# A nanobody interface with a DUF1488 protein

Target, a DUF1488 domain-containing protein from Pseudomonadota: MVRRTHTPCAGGHDIPLSFPNGSRSYDPTRRRVRFWGYDSALEITFFVEVDALMPVDPQSEADPESAHAEAIALQAFDEGVARIREVAAAVHARRPAYSHHLTLSDF

Starting nanobody (VHH): QVQLQESGGGLVQAGGSLRLSCAASGYTVSSYNMGWYRQAPGKEREFVAAIFRSGTIYYADSVKGRFTISRDNAKNTVYLQMNSLKPEDTAVYYCAAFNLGKPPYGYWGQGTQVTVSS

The site combined a target loop carrying M54, P55 and V56, a helical face running from H68 to I84, and the hydrophobic L104 and F107 near the C terminus. At the start, the nanobody's CDR2 lay against the helical face, with F52 and Y58 packing around target Q75 and with R53 and S54 hydrogen bonding to target E79. In CDR3, F98 covered target M54 and P55, while L100 and Y105 met target F107. Framework residues, including F47 and W108, extended the interface.

Numbering runs sequentially along each chain and follows no antibody scheme. All structures were modelled, and every binding outcome is a prediction from those models rather than a measurement. Each round applied two changes to the best nanobody so far, the incumbent, and was judged against it.

## The CDR3 glycines and the CDR2 face

Round 1 changed G to F at position 101 and G to N at position 106, and predicted binding was greatly reduced. These CDR3 glycines had only grazed target R83 and P55, respectively. The variant could not be placed reliably on the target, so its contacts were unknown. Glycine permits backbone shapes that other residues resist, and the loop may have needed that freedom.

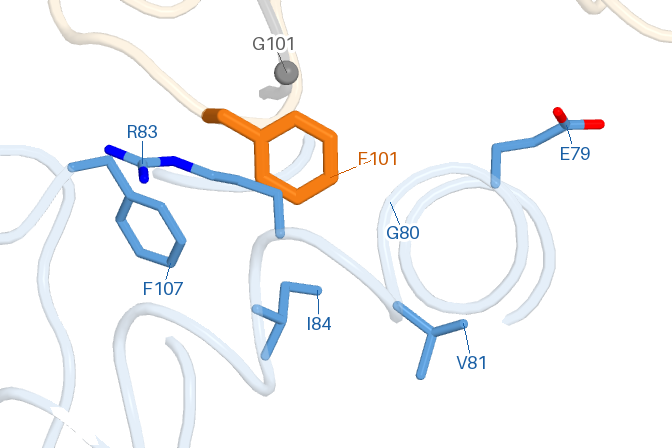
G to F at position 101, overlaid on the incumbent's pose near target R83, I84 and F107, with the old side chain gray, the new one orange and target residues blue. Only one of the repeated predictions is pictured each time, with dashes for its possible hydrogen bonds; the text counts only contacts that most of the models share.

In round 2, S to R at position 54 and G to P at position 101 sharply reduced predicted binding. Binder S54 had hydrogen bonded to target E79. Arginine could in principle pair with that glutamate, but no dependable complex emerged. Its length or proline's rigid backbone could have been responsible.

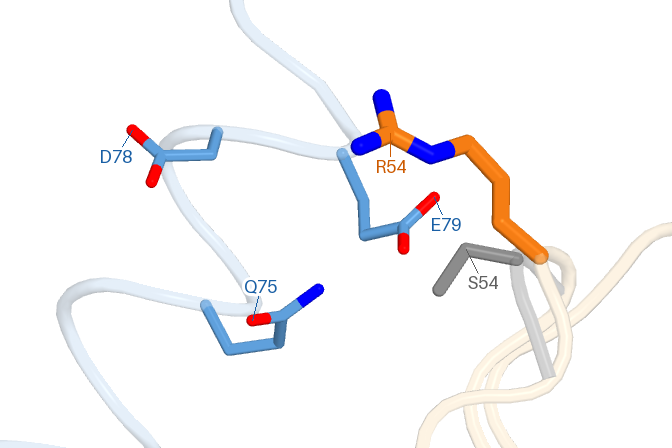
S to R at position 54, overlaid on the incumbent's pose beside target Q75, D78 and E79.

Round 3 paired F to L at position 52 with G to V at position 106. Predicted binding was much reduced. The ring of binder F52 had lain across target Q75, A76 and E79, while G106 hardly reached target P55. Leucine might cover the helix less well, though the model was too uncertain to show it.

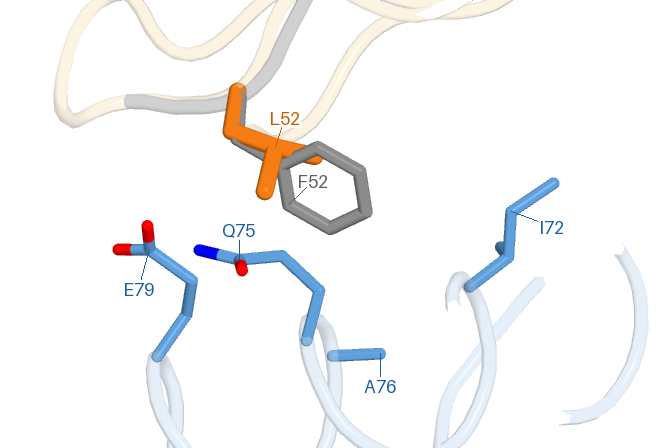
F to L at position 52, overlaid on the incumbent's pose against target Q75, A76 and E79.

F to T at position 52 and T to K at position 56 followed in round 4, with predicted binding heavily reduced. Both original residues had packed against target Q75. The variant had no trustworthy placement, perhaps because it gave up a broad ring and put a long, charged chain nearby.

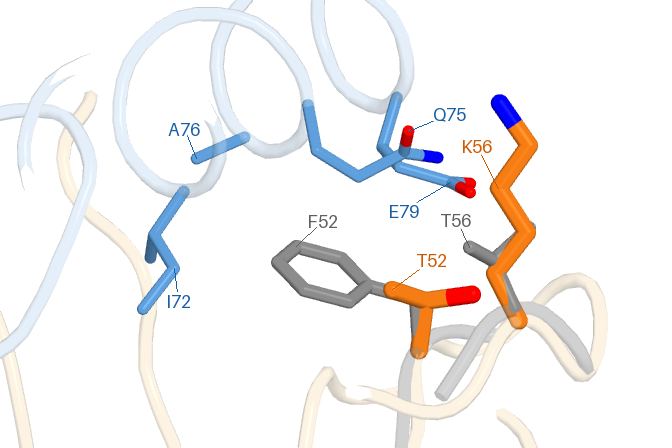
F to T at position 52 and T to K at position 56, overlaid on the incumbent's pose near target I72, Q75 and E79.

## Hydrophobic packing on the loop and helices

Round 5 changed F to Y at position 98 and L to F at position 100, which greatly reduced predicted binding. Binder F98 had rested on target M54 and P55, and L100 among target A52, L53, I84 and F107. Burying an unpaired hydroxyl at position 98 would be costly, but no reliable structure was available to confirm this.

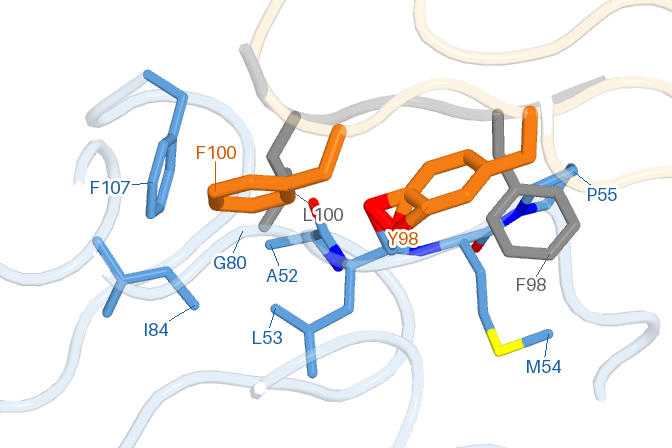
F to Y at position 98 and L to F at position 100, with target L53, M54, P55, I84 and F107.

With S to H at position 54 and Y to T at position 58, round 6 left predicted binding far reduced. Binder Y58 had packed along target A71, I72 and Q75 and hydrogen bonded to Q75. Threonine has less reach, and histidine may have disturbed the bond to target E79. The new contacts remained unresolved.

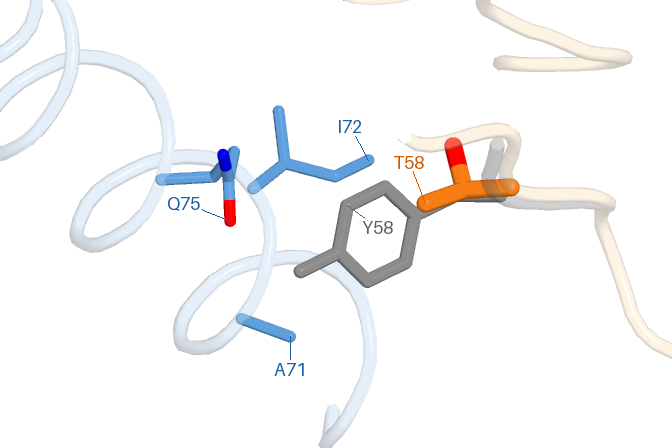
Y to T at position 58, overlaid on the incumbent's pose beside target A71, I72 and Q75.

Round 7 tried F to L at position 98 and G to A at position 101. Predicted binding was strongly reduced, and the model settled on no clear arrangement. Thinner cover over target M54 and P55, or a stiffer CDR3 near target R83, could account for this.

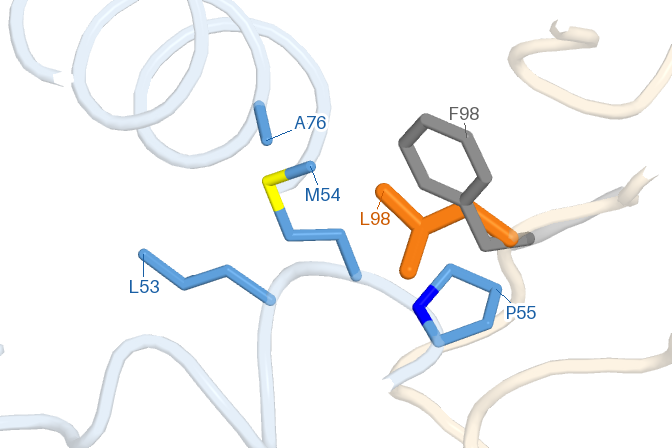
F to L at position 98, overlaid on the incumbent's pose near target L53, M54 and P55.

Round 8 combined L to F at position 100 with G to F at position 106. Predicted binding was greatly improved, and the variant became the incumbent. Where glycine had only brushed target P55, F106 packed against target L53, M54, P55 and L104, plausibly covering a nonpolar patch that had been left open. Binder F100 kept contact with target A52, L53 and F107 and exchanged I84 for G80 and R83.

Elsewhere, binder N33 gained a hydrogen bond to target E79, and binder Y37 met target P55 and V56. Binder E44 no longer sat near the like charge of target E61, although R45 lost its salt bridge to target D57 and T56 its packing on target Q75. This round alone could not divide the credit between the new rings.

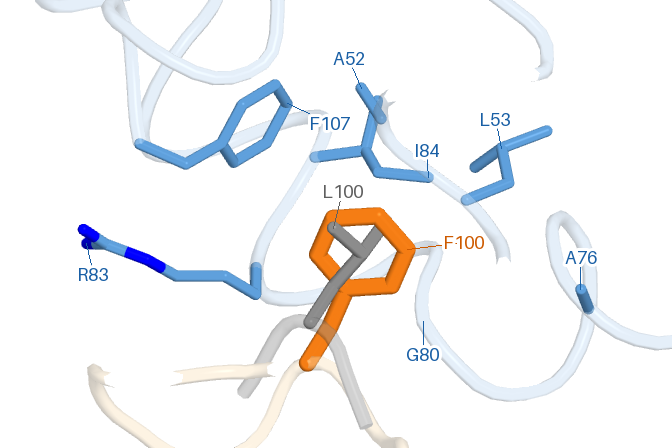
L to F at position 100, among target A52, L53, G80, R83, I84 and F107.

## Around target Q75, E79 and P55

In round 9, Y to M at position 58 came with F to Y at position 98, and predicted binding was sharply reduced. Methionine lacks the hydroxyl suited to bonding with target Q75, while tyrosine added one where the binder had covered target M54 and P55. As in round 5, a design carrying Y98 could not be placed with confidence.

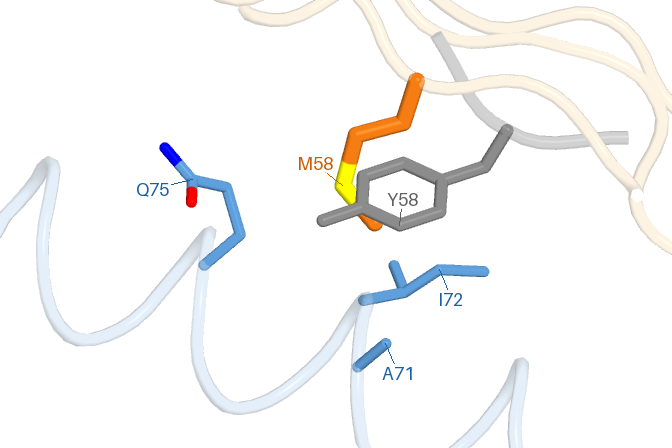
Y to M at position 58, beside target A71, I72 and Q75.

Round 10 changed N to S at position 33, in CDR1, and S to R at position 54. The pair greatly reduced predicted binding. Both original residues had hydrogen bonded to target E79, and S54 also to target Q75. Such bonds depend on exact reach, so altered side-chain lengths may have broken them, though the resulting pose was uncertain.

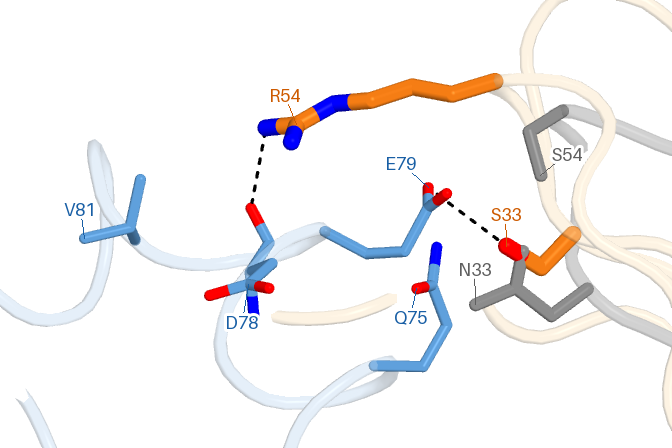
N to S at position 33 and S to R at position 54, near target Q75, D78 and E79.

After F to Y at position 52 and Y to I at position 59 in round 11, predicted binding was much reduced. Binder F52 had packed against target I72, Q75, A76 and E79, whereas Y59 only skimmed target H68. That made position 52 the likelier cause, but there was no credible complex to check.

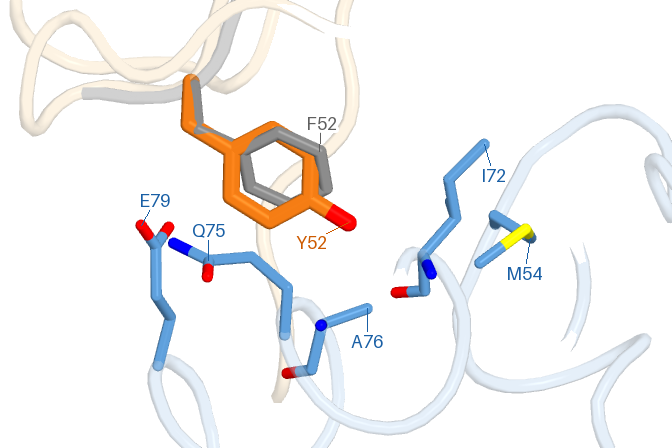
F to Y at position 52, overlaid on the incumbent's pose against target I72, Q75, A76 and E79.

Round 12 introduced A to M at position 96 and F to M at position 98, strongly reducing predicted binding. Both original residues had touched target P55. The variant's placement was unclear. Although still hydrophobic, two flexible methionines may have fitted the loop less well than a methyl group and a flat ring.

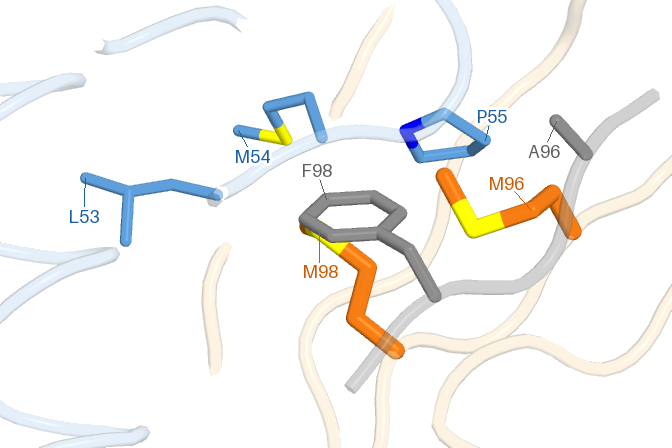
A to M at position 96 and F to M at position 98, with target L53, M54 and P55.

In round 13, the changes were S to H at position 54 and F to Y at position 106. Predicted binding was heavily reduced, with no dependable pose. Histidine may have been too bulky beside target Q75 and E79, or the added hydroxyl unsuited to the nonpolar patch around target P55.

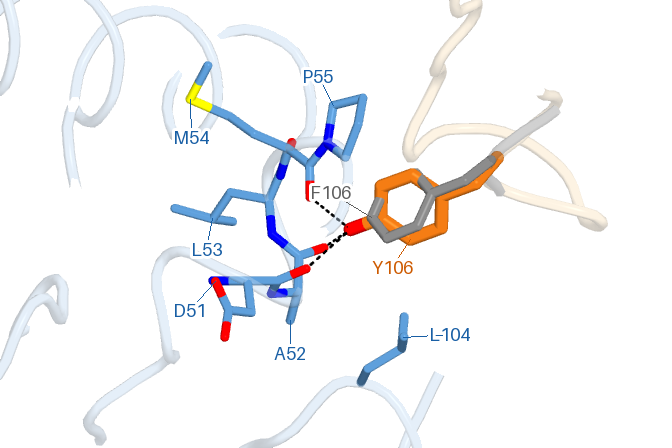
F to Y at position 106, near target L53, M54, P55 and L104.

## CDR3 beside target R83 and F107

Round 14 changed S to P at position 54 and F to R at position 100, and predicted binding was greatly reduced. Proline cannot reproduce serine's hydrogen bonds. Arginine would bring positive charge to a largely hydrophobic pocket bordered by target R83. Either could explain why no convincing complex formed in the model.

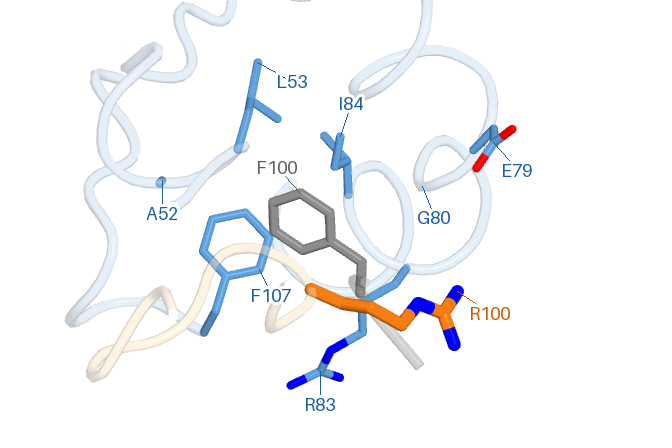
F to R at position 100, overlaid on the incumbent's pose among target L53, R83, I84 and F107.

In round 15, F to L at position 100 and Y to H at position 105 improved predicted binding, and both were carried into the new incumbent. The restored L100 packed against target R83, I84 and F107, and its backbone hydrogen bonded to R83. Binder H105 lost tyrosine's hydrogen bonds to target R83 and the F107 backbone, but packed on target L104 as well as F107. Binder T56 regained target Q75, while the contacts of binder N33, F47 and F52 with target E79, H68 and I72, respectively, disappeared. The smaller pair may have seated CDR3 more comfortably.

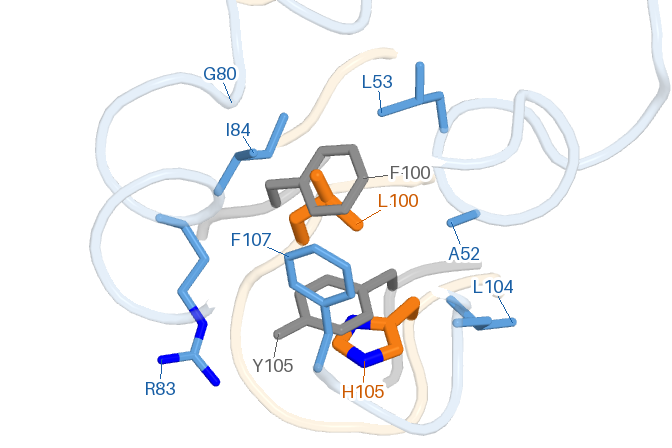
F to L at position 100 and Y to H at position 105, with target R83, I84, L104 and F107.

G to F at position 101 and F to L at position 106 made up round 16. Predicted binding was sharply reduced. Binder F101 gained a backbone hydrogen bond to target R83, but L106 reached only target P55, losing M54 and L104. Binder F98 and W108 also lost packing on that loop, and Y58 its bond to target Q75, suggesting a wider loosening.

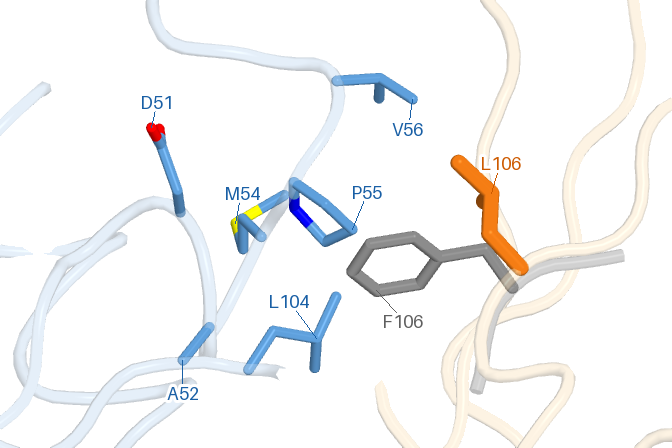
F to L at position 106, beside target M54, P55 and L104.

Round 17 changed L to Y at position 100 and P to F at position 103, which reduced predicted binding. Binder Y100 hydrogen bonded to the backbone of target L53 and packed on target L53, E79, G80 and R83. It gave up target I84, F107 and the backbone bond to R83, possibly a poor exchange. Binder F103 found no lasting contact where proline had grazed target F107.

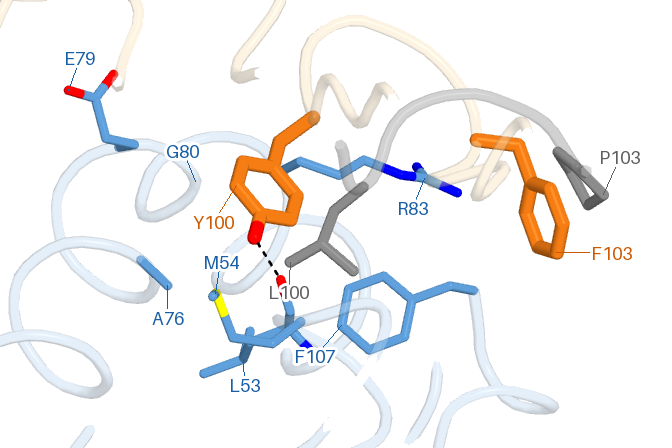
L to Y at position 100 and P to F at position 103, near target L53, E79, G80, R83 and F107.

## Polar contacts along the helical face

With Y to Q at position 58 and Y to F at position 59 in round 18, predicted binding was essentially unchanged, and the incumbent stayed. Binder Q58 still packed along target A71, I72 and Q75 but made no hydrogen bond, and position 59 lost its backbone bond to target H68. Those bonds may have been dispensable, or offset by new packing of binder F47 on target M54 and binder D61 on target H68.

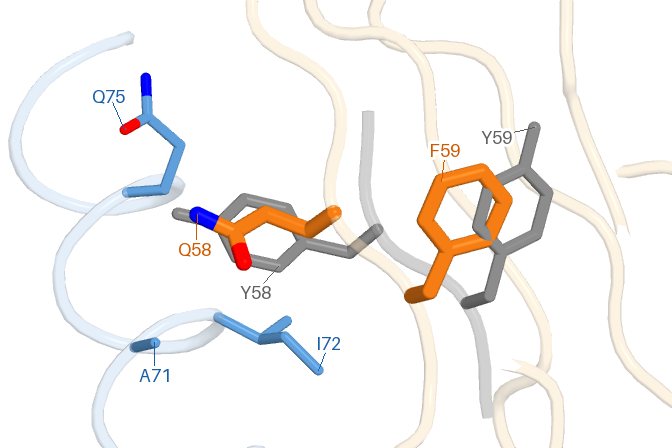
Y to Q at position 58 and Y to F at position 59, with target A71, I72 and Q75.

Round 19 paired S to T at position 54 with L to Y at position 100, and predicted binding was reduced. Binder T54 kept the hydrogen bond to target E79 but lost the one to Q75. Binder Y100 again bonded to the backbone of target L53 and left target I84 and F107. The echo of round 17 cast suspicion on tyrosine, although it was never tested alone.

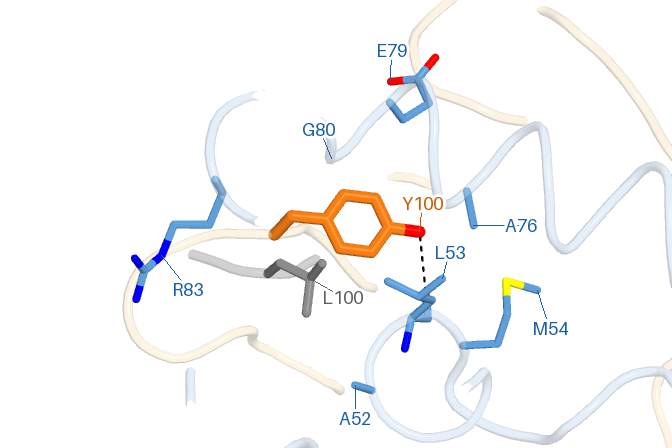
L to Y at position 100, among target L53, A76, E79 and G80.

## The whole interface

The best design came from round 15: QVQLQESGGGLVQAGGSLRLSCAASGYTVSSYNMGWYRQAPGKEREFVAAIFRSGTIYYADSVKGRFTISRDNAKNTVYLQMNSLKPEDTAVYYCAAFNLGKPPHFYWGQGTQVTVSS

It differed from the start only by Y to H at position 105 and G to F at position 106, which together greatly improved predicted binding.

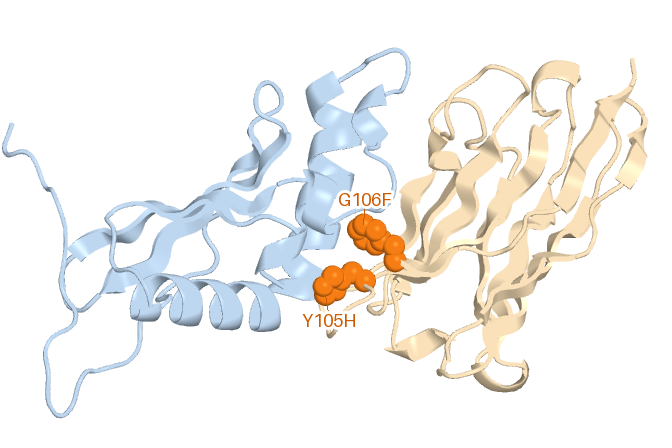
The final complex, with the target pale blue, the binder pale orange and the changed side chains, H105 and F106, as orange spheres.

The predictions favored a binder that covered the target's M54–P55–V56 loop with aromatic side chains: F98 and F106, supported by framework Y37 and W108. Beside these, they favored leucine at position 100 against target R83, I84 and F107, paired with histidine at 105 against target L104 and F107. On the helical face, they favored phenylalanine at 52 and a small serine at 54 to hydrogen bond with target Q75 and E79. Position 58 accepted tyrosine or, alongside F59, glutamine, both of which preserved its packing.

Because changes came in pairs, the cautions are tentative. The predictions argued against replacing binder G101, enlarging S54, trading the phenylalanines at 52, 98 or 106 for tyrosine or nonaromatic residues, and putting arginine or tyrosine at 100. On this target, they generally favored keeping well-fitted hydrophobic packing over gaining a hydrogen bond at its expense.